Researcher: The target is an SRA1/Sec31 domain-containing protein from Glomeromycetes, possibly just one domain of it: MTVETKLTDFRTATITQHWNDPPQKIFIKADDGYDRLDSYQIRLILEKILENCKNNSMVSDKRMVTDSEKRLALLFERLEKEQISESILGRLCKMCEYIKENDFTNALTIHSNLMTTDFENEGKWLLGIKRLLDLCKKKLESK

The starting binder is a nanobody: EVQLVESGGGVVQPGGSLRLSCVASRIDISDDIMAWYRQTPGNQRDWLATIAGGGDIFYADSVKGRFTVSRDNAKNTVYLQMNSLRPEDTALYYCRDFDDGYWGQGTLVTVSS

Backbone model:
């Protein structure tokens, strides 16, 4: 765009009730209004919930947690080799941001979208994340 | 040799139902991601449904609500229950062990009057 460029800086006079108006230029981020997590931060977030599940899982869940660890290793290898597409990486980053906020419901919504659109290439590690999110959500709900 | 053998295909009228079975031999599929696909001539195989150990289940939008995947680990078998069948469901249906990469040879489903 080349909206009259007045968009940037208008400087000092955009005061609605005052002489200068505050809604001058608003930074709008390209994705969901937050800076994108890098691959290292994604790994740390996922490793943290994995370790929490390993330390707090009931005996009946240990097999799932062990399987999830193996599946996450597949993701971590692909992240290190930069083998995850930008579209998938963007949704994975958003999912991890919800995980940081303990918002497992919204994290699972993104997960379901990824499974529906990308099962063939990403399904193995996606299942690992699903299991961890389910356990985290269950633990949070049982307080 | 590892085998996945699909069965239960056949000819059925629109609106009808079929239940497909996939029996695995020489591999234990209890903890594996198992999936169903279908293929029409001249097209790629389309993913339909996934069931993993522990009971996680996912469906493609095209079959959600009409198809149900399940498993019986004691029989080393996965199933695809297909209801409300339509002519566009006519295809060769495949079972796949997604984790180990094995495919069955397929079972033909024909939906026509």
């Amino acid at each position: 765009m080349t909206v009259e460029t007045k968009l940037t800086d208008f400087r000092t006079a955009t005061i609605t009730q005052h002489w200068n108006d505050p809604p001058q230029k608003i930074f709008i981020k390209a994705d969901d209004g937050y800076d994108r997590l890098d691959s290292y931060q994604i790994r740390l977030i996922l490793e943290k919930i994995l370790e929490n599940c390993k330390n707090n899982s009931m005996v009946s869940d240990k097999r799932m947690v062990t399987d999830s660890e193996k599946r996450l290793a597949l993701l971590f290898e692909r992240l290190e080799k930069e083998q995850i597409s930008e579209s998938i990486l963007g949704r994975l980053c958003k999912m991890c941001e919800y995980i940081k906020e303990n918002d497992f419901t919204n994290a699972l919504t993104i997960h379901s979208n990824l499974m529906t659109t990308d099962f063939e290439n990403e399904g193995k590690w996606l299942l690992g994340i699903k299991r961890l999110l389910d356990l985290c959500k269950k633990k949070l709900e049982s307080k | 040799e590892v085998q996945l053998v699909e069965s239960g295909g056949g000819v059925v009228q629109p609106g009808g139902s079929l239940r497909l079975s996939c029996v695995a031999s020489r591999i234990d599929i209890s903890d594996d991601i198992m999936a169903w696909y279908r293929q029409t001539p001249g097209n790629q195989r389309d993913w339909l449904a996934t069931i993993a150990g522990g009971g996680d289940i996912f469906y493609a939008d095209s079959v959600k609500g009409r198809f149900t995947v399940s498993r019986d680990n004691a029989k080393n078998t996965v199933y695809l229950q297909m209801n409300s069948l339509r002519p566009e469901d006519t295809a060769l249906y495949y079972c796949r062990d997604f984790d180990d990469g094995y495919w069955g040879q397929g079972t033909l489903v024909t939906v026509s009057s």

Where do they meet?

Modeller: On a helical surface of the target, where M115, F119 and L127 lie among charged residues such as R71, E120, K130 and R131. All three binder CDRs reach it, along with framework residues Y37 and W47. Numbering is sequential along each chain. Structures and outcomes here come from prediction, with nothing measured in an assay. Each step is compared with the working design, the best so far, and is kept only if it ranks higher.

Researcher: What happens with A to Q at position 35, Y to F at 59 and D to S at 99?

Modeller: Predicted binding is sharply reduced, and no reliable pose emerges. The binder's A35 rested on the target's F119, Y59 only grazed T116, and D99 in CDR3 formed a salt bridge with R71. Serine cannot supply that charge and glutamine may crowd F119, but the effects cannot be separated.

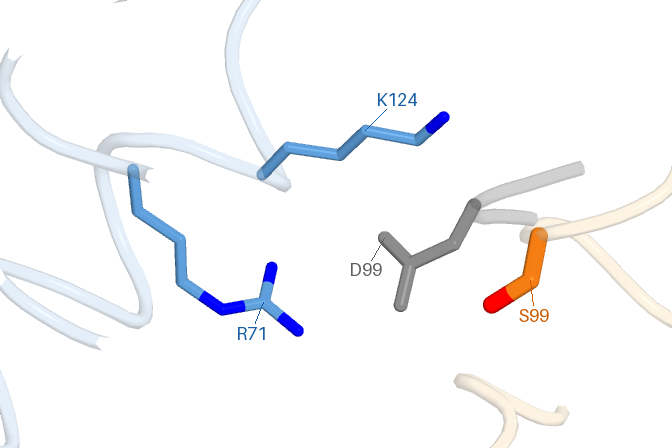
D to S at position 99 near the target's R71 and K124, with the old side chain gray, the new one orange and target residues blue. Throughout, dashed lines are the polar contacts of just the one model drawn; the text follows the consensus of the predictions, so the two can differ.

Researcher: And D to Y at position 31, A to W at 52 and G to E at 54?

Modeller: Together they are predicted to be neutral. In CDR1, Y31 trades a salt bridge with the target's R63 for packing against it. In CDR2, W52 extends beyond the target's L127 to D67, R71 and R131, while E54 finds no lasting partner. There appears to be room for bulk at 52, though gains and losses may cancel.

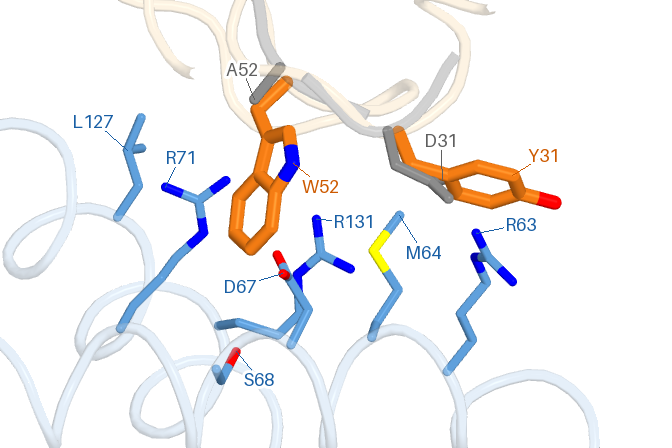
A to W at position 52 and D to Y at 31, with the target's R63, D67, R71, L127 and R131.

Researcher: What about D to Y at position 56 with D to S at 99?

Modeller: The pair ranks far lower, and the binder cannot be placed with confidence. Its D56 bridged to the target's K130 and R131, despite the like charge of D134 nearby. Removing both aspartates plausibly leaves too little to complement this basic surface.

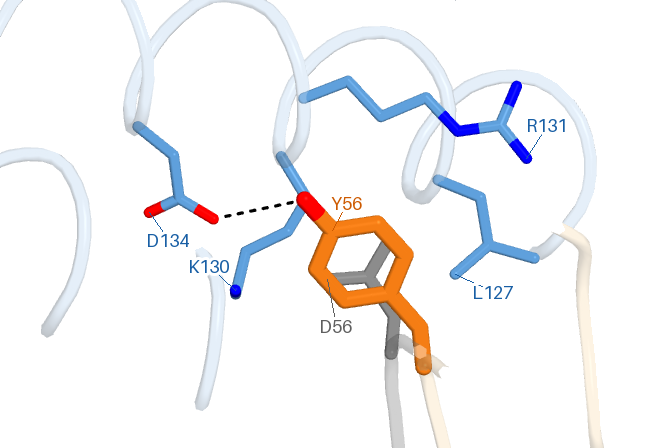
D to Y at position 56, with the target's L127, K130, R131 and D134.

Researcher: Take D to Q at position 31, I to F at 33 and R to N at 96.

Modeller: These are predicted to destabilize the complex greatly. The pose shifts, and F33 lies against the target's L127, K130 and R131, where isoleucine touched R71, F119 and L127. Q31 loses the bridge to R63. The target's E120 loses both its salt bridge from R96 and its hydrogen bond from the binder's Y37, which a new backbone bond from W47 apparently cannot offset.

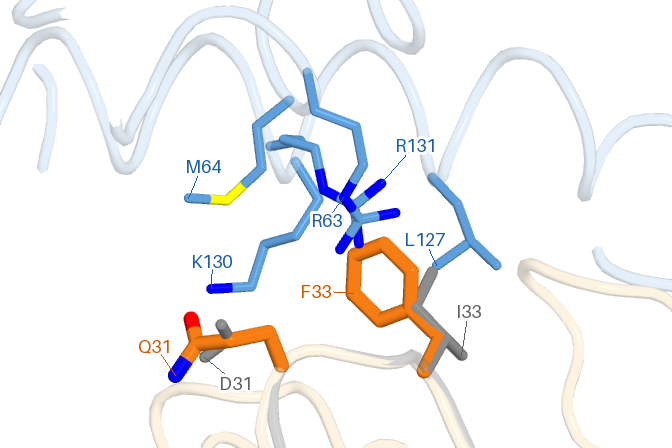
I to F at position 33 and D to Q at 31, with the old binder laid onto the new pose near the target's R63, M64, L127, K130 and R131.

Researcher: How do A to S at position 52 and F to L at 58 fare?

Modeller: They are computed to be strongly unfavorable. S52 still touches the target's L127, but L58 reaches only M115, whereas phenylalanine also covered H111 and K130. The binder shifts and gains backbone hydrogen bonds to the target's R71 and R131. Those may be poor compensation for a broad aromatic ring.

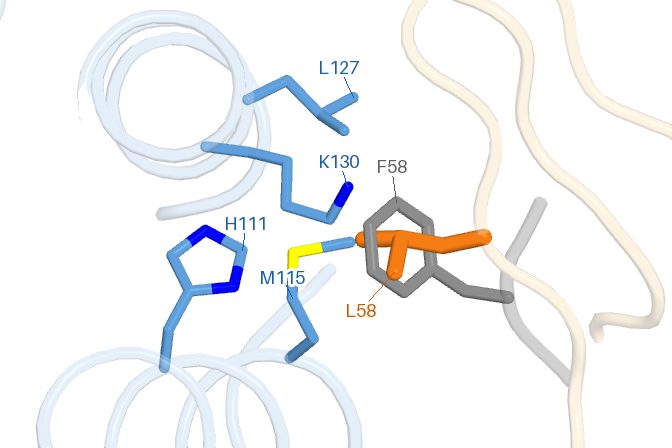
F to L at position 58, with the target's H111, M115, L127 and K130.

Researcher: Suppose we take A to L at position 52, F to Y at 58 and G to D at 101.

Modeller: Predicted binding is improved, and all three enter the working design. L52 offers the target's L127 a larger hydrophobic partner. Y58 keeps M115 and exchanges H111 and K130 for S112, a polar neighbor suited to tyrosine. D101 has no consistent contact. Elsewhere, the binder's Y37 gains packing against E120, while I33 and A35 draw back from F119. No single substitution can take the credit.

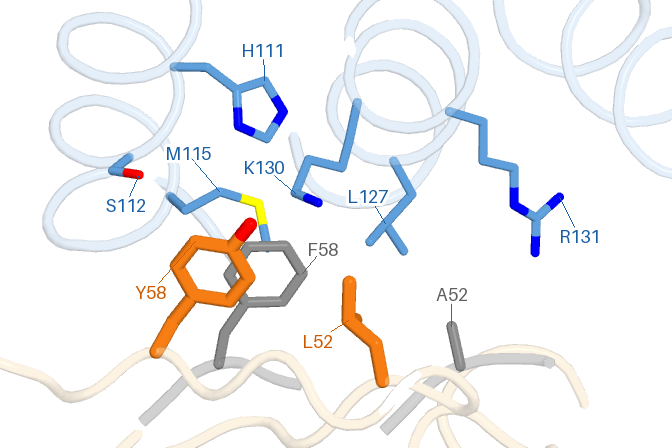
F to Y at position 58 and A to L at 52, with the target's H111, S112, M115, L127 and K130.

Researcher: From there, what of A to I at position 35, Y to W at 58 and R to W at 96?

Modeller: That variant ranks much lower, with its placement uncertain. Tryptophan at 96 cannot form arginine's salt bridge with the target's E120. All three side chains also grow, so crowding is possible, including near F119 for I35 and M115 for W58.

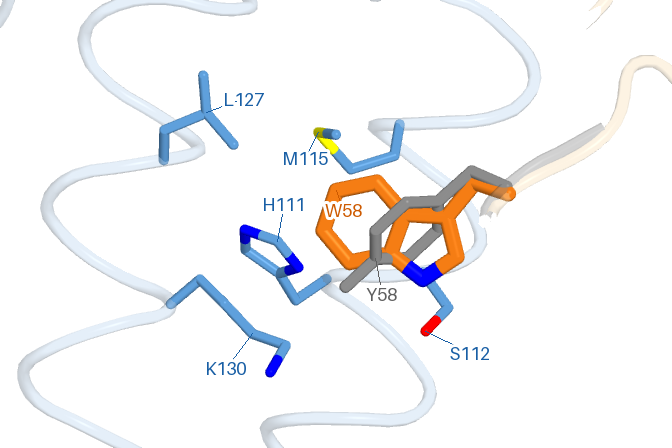
Y to W at position 58, laid onto the earlier pose beside the target's H111, S112, M115 and K130.

Researcher: And D to E at position 32 with I to V at 33?

Modeller: The pair is predicted to be beneficial and joins the working design. V33 touches the target's L127 as isoleucine did, and neither acid at 32 has a steady partner. The binder's D56 gains packing against K130. A smaller residue at 33 may let the loops settle, but the contacts explain little.

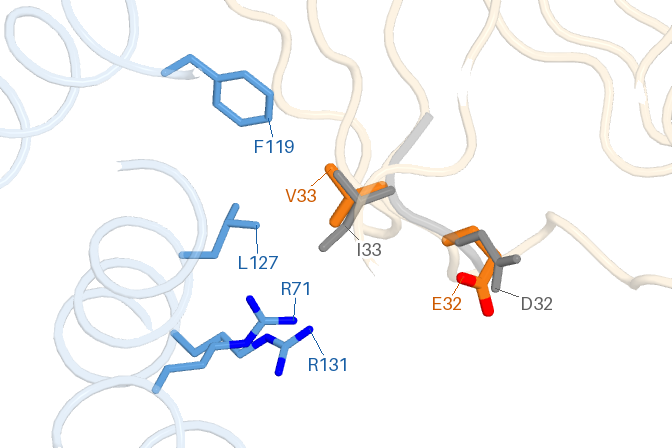
I to V at position 33 and D to E at 32, with the target's R71, F119, L127 and R131.

Researcher: What follows from Y to D at position 58 and R to F at 96?

Modeller: Predicted binding drops steeply, leaving no dependable pose. Aspartate puts a charge where a ring covered the target's M115, and phenylalanine removes the positive partner of E120. Either mismatch could be responsible.

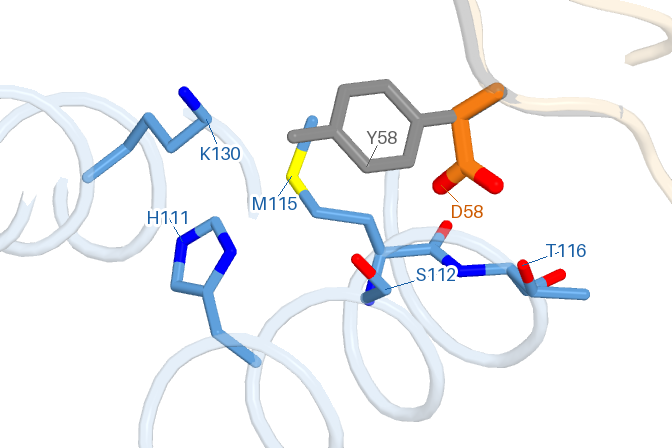
Y to D at position 58, laid onto the earlier pose near the target's S112, M115 and T116.

Researcher: How about Y to H at position 58 and F to W at 98?

Modeller: This combination ranks lower. H58 retains the target's S112 and M115 and adds a hydrogen bond to S112. In CDR3, W98 meets the same target residues as phenylalanine: F119, G123, K124 and L127. The contacts don't account for the decline, although ring size and fit may matter.

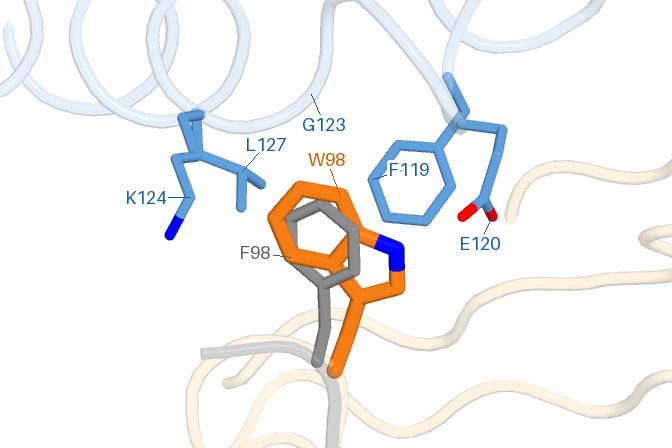
F to W at position 98, with the target's F119, G123, K124 and L127.

Researcher: Consider I to V at position 29 and G to D at 53.

Modeller: Predicted binding is essentially unchanged, so neither is kept. Position 29 makes no steady contact before or after. D53 gains a salt bridge with the target's R131, where glycine had no lasting contact. The cost of shedding water from both charges may offset their attraction.

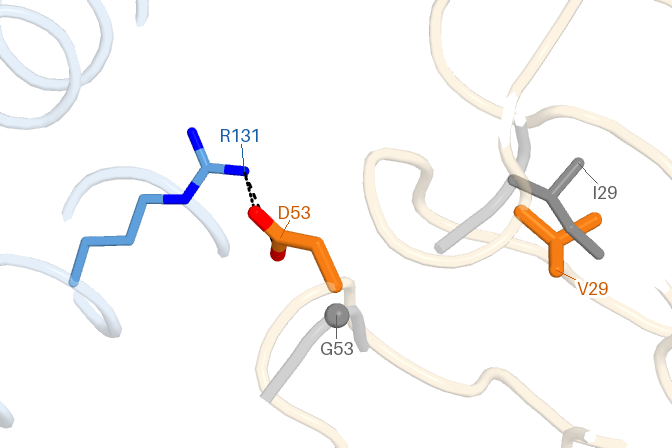
G to D at position 53 and I to V at 29, with the target's R131.

Researcher: What do L to Y at position 52 and F to E at 98 do?

Modeller: They are predicted to be highly deleterious, and the docking becomes unreliable. The binder's L52 lay against the target's L127 and K130. Bulk there was tolerated with tryptophan, albeit in another background, so suspicion falls more on E98. It would bring a negative charge onto a largely nonpolar patch beside the target's E120.

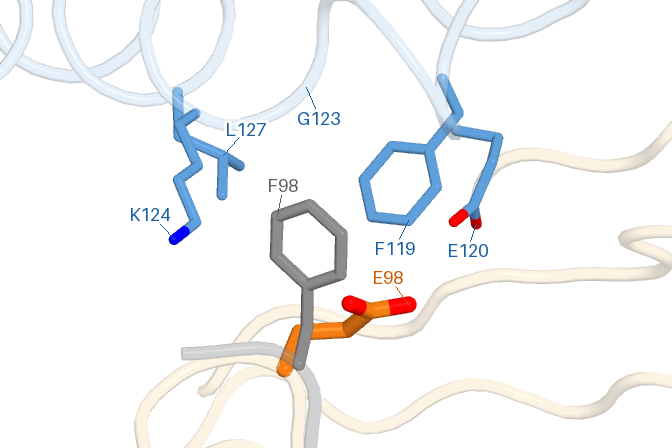
F to E at position 98, laid onto the earlier pose among the target's F119, E120, G123, K124 and L127.

Researcher: And D to E at position 56 with F to T at 98?

Modeller: The result ranks far below the working design. E56 preserves the salt bridge to the target's K130, but T98 touches only F119, giving up G123, K124 and L127. The binder's L52 also leaves L127, while D99 gains a bridge to R131. Lost hydrophobic packing is the likeliest cause.

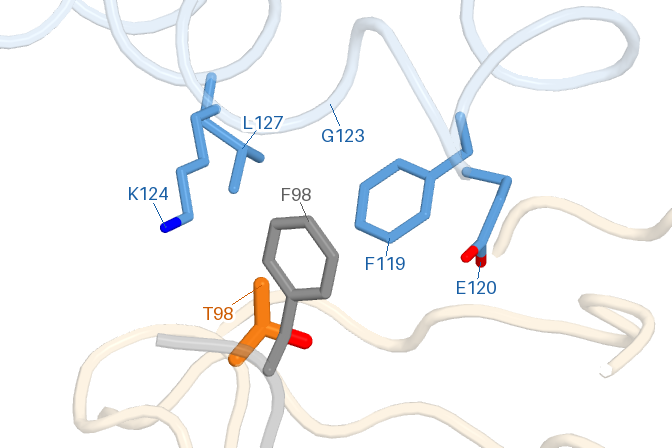
F to T at position 98, with the target's F119, G123, K124 and L127.

Researcher: What about L to V at position 52, Y to S at 59 and F to L at 98?

Modeller: These are computed to be unfavorable. L98 holds the target's F119 and K124 but misses G123 and L127, V52 loses K130, and S59 no longer brushes T116. As the pose shifts, the binder's R45 gains a bridge to E120, but Y37 loses its hydrogen bond there and D56 parts from K130. The smaller side chains probably fill the site less well.

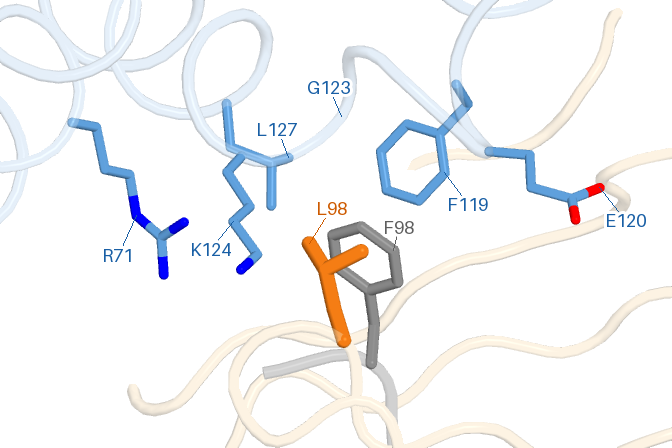
F to L at position 98, with the target's F119, E120, G123, K124 and L127.

Researcher: And Y to S at position 58 with D to Y at 99?

Modeller: They are predicted to destabilize the complex severely, with no trustworthy pose. Serine lacks the ring that covered the target's S112 and M115, and tyrosine lacks the charge that paired with R71. Both losses may contribute.

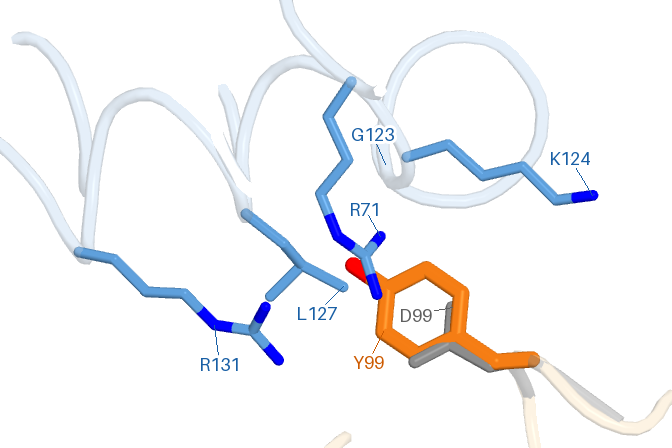
D to Y at position 99, laid onto the earlier pose near the target's R71, K124 and R131.

Researcher: Which design comes out best overall?

Modeller: The one carrying D to E at position 32, I to V at 33, A to L at 52, F to Y at 58 and G to D at 101. It ranks far above the start, with a confidently predicted interface.

Its sequence is: EVQLVESGGGVVQPGGSLRLSCVASRIDISDEVMAWYRQTPGNQRDWLATILGGGDIYYADSVKGRFTVSRDNAKNTVYLQMNSLRPEDTALYYCRDFDDDYWGQGTLVTVSS

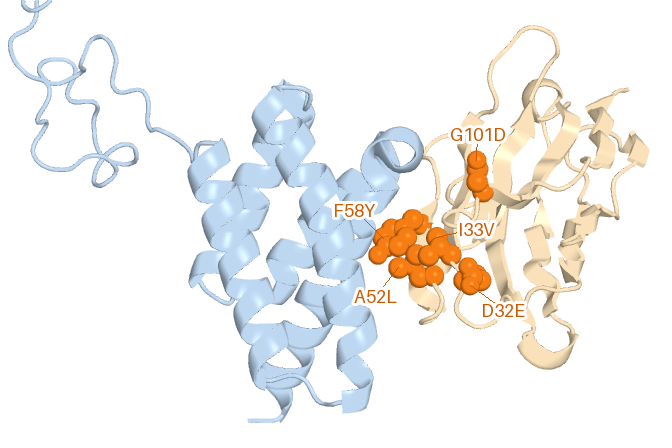
The whole final complex, with the target pale blue, the binder pale orange and side chains that differ from the start as orange spheres.

Researcher: So what does this target want from a binder?

Modeller: The predictions favor a hydrophobic center flanked by matched charges. Binder F98 covers the target's F119, G123, K124 and L127. W47 and T50 also meet F119, V33 and L52 meet L127, and Y58 lies on S112 and M115. Around them, binder R96 and Y37 engage the target's E120, D99 pairs with R71, and D56 with K130.

Substitutions came in groups, so individual preferences are inferred. The predictions favor phenylalanine at 98, tyrosine or phenylalanine at 58, modest aliphatic residues at 33 and 52, a positive charge at 96 and acids at 56 and 99. They argue against removing those charges, putting small or acidic residues at 58 or 98, or assuming that an extra hydrogen bond or salt bridge will help.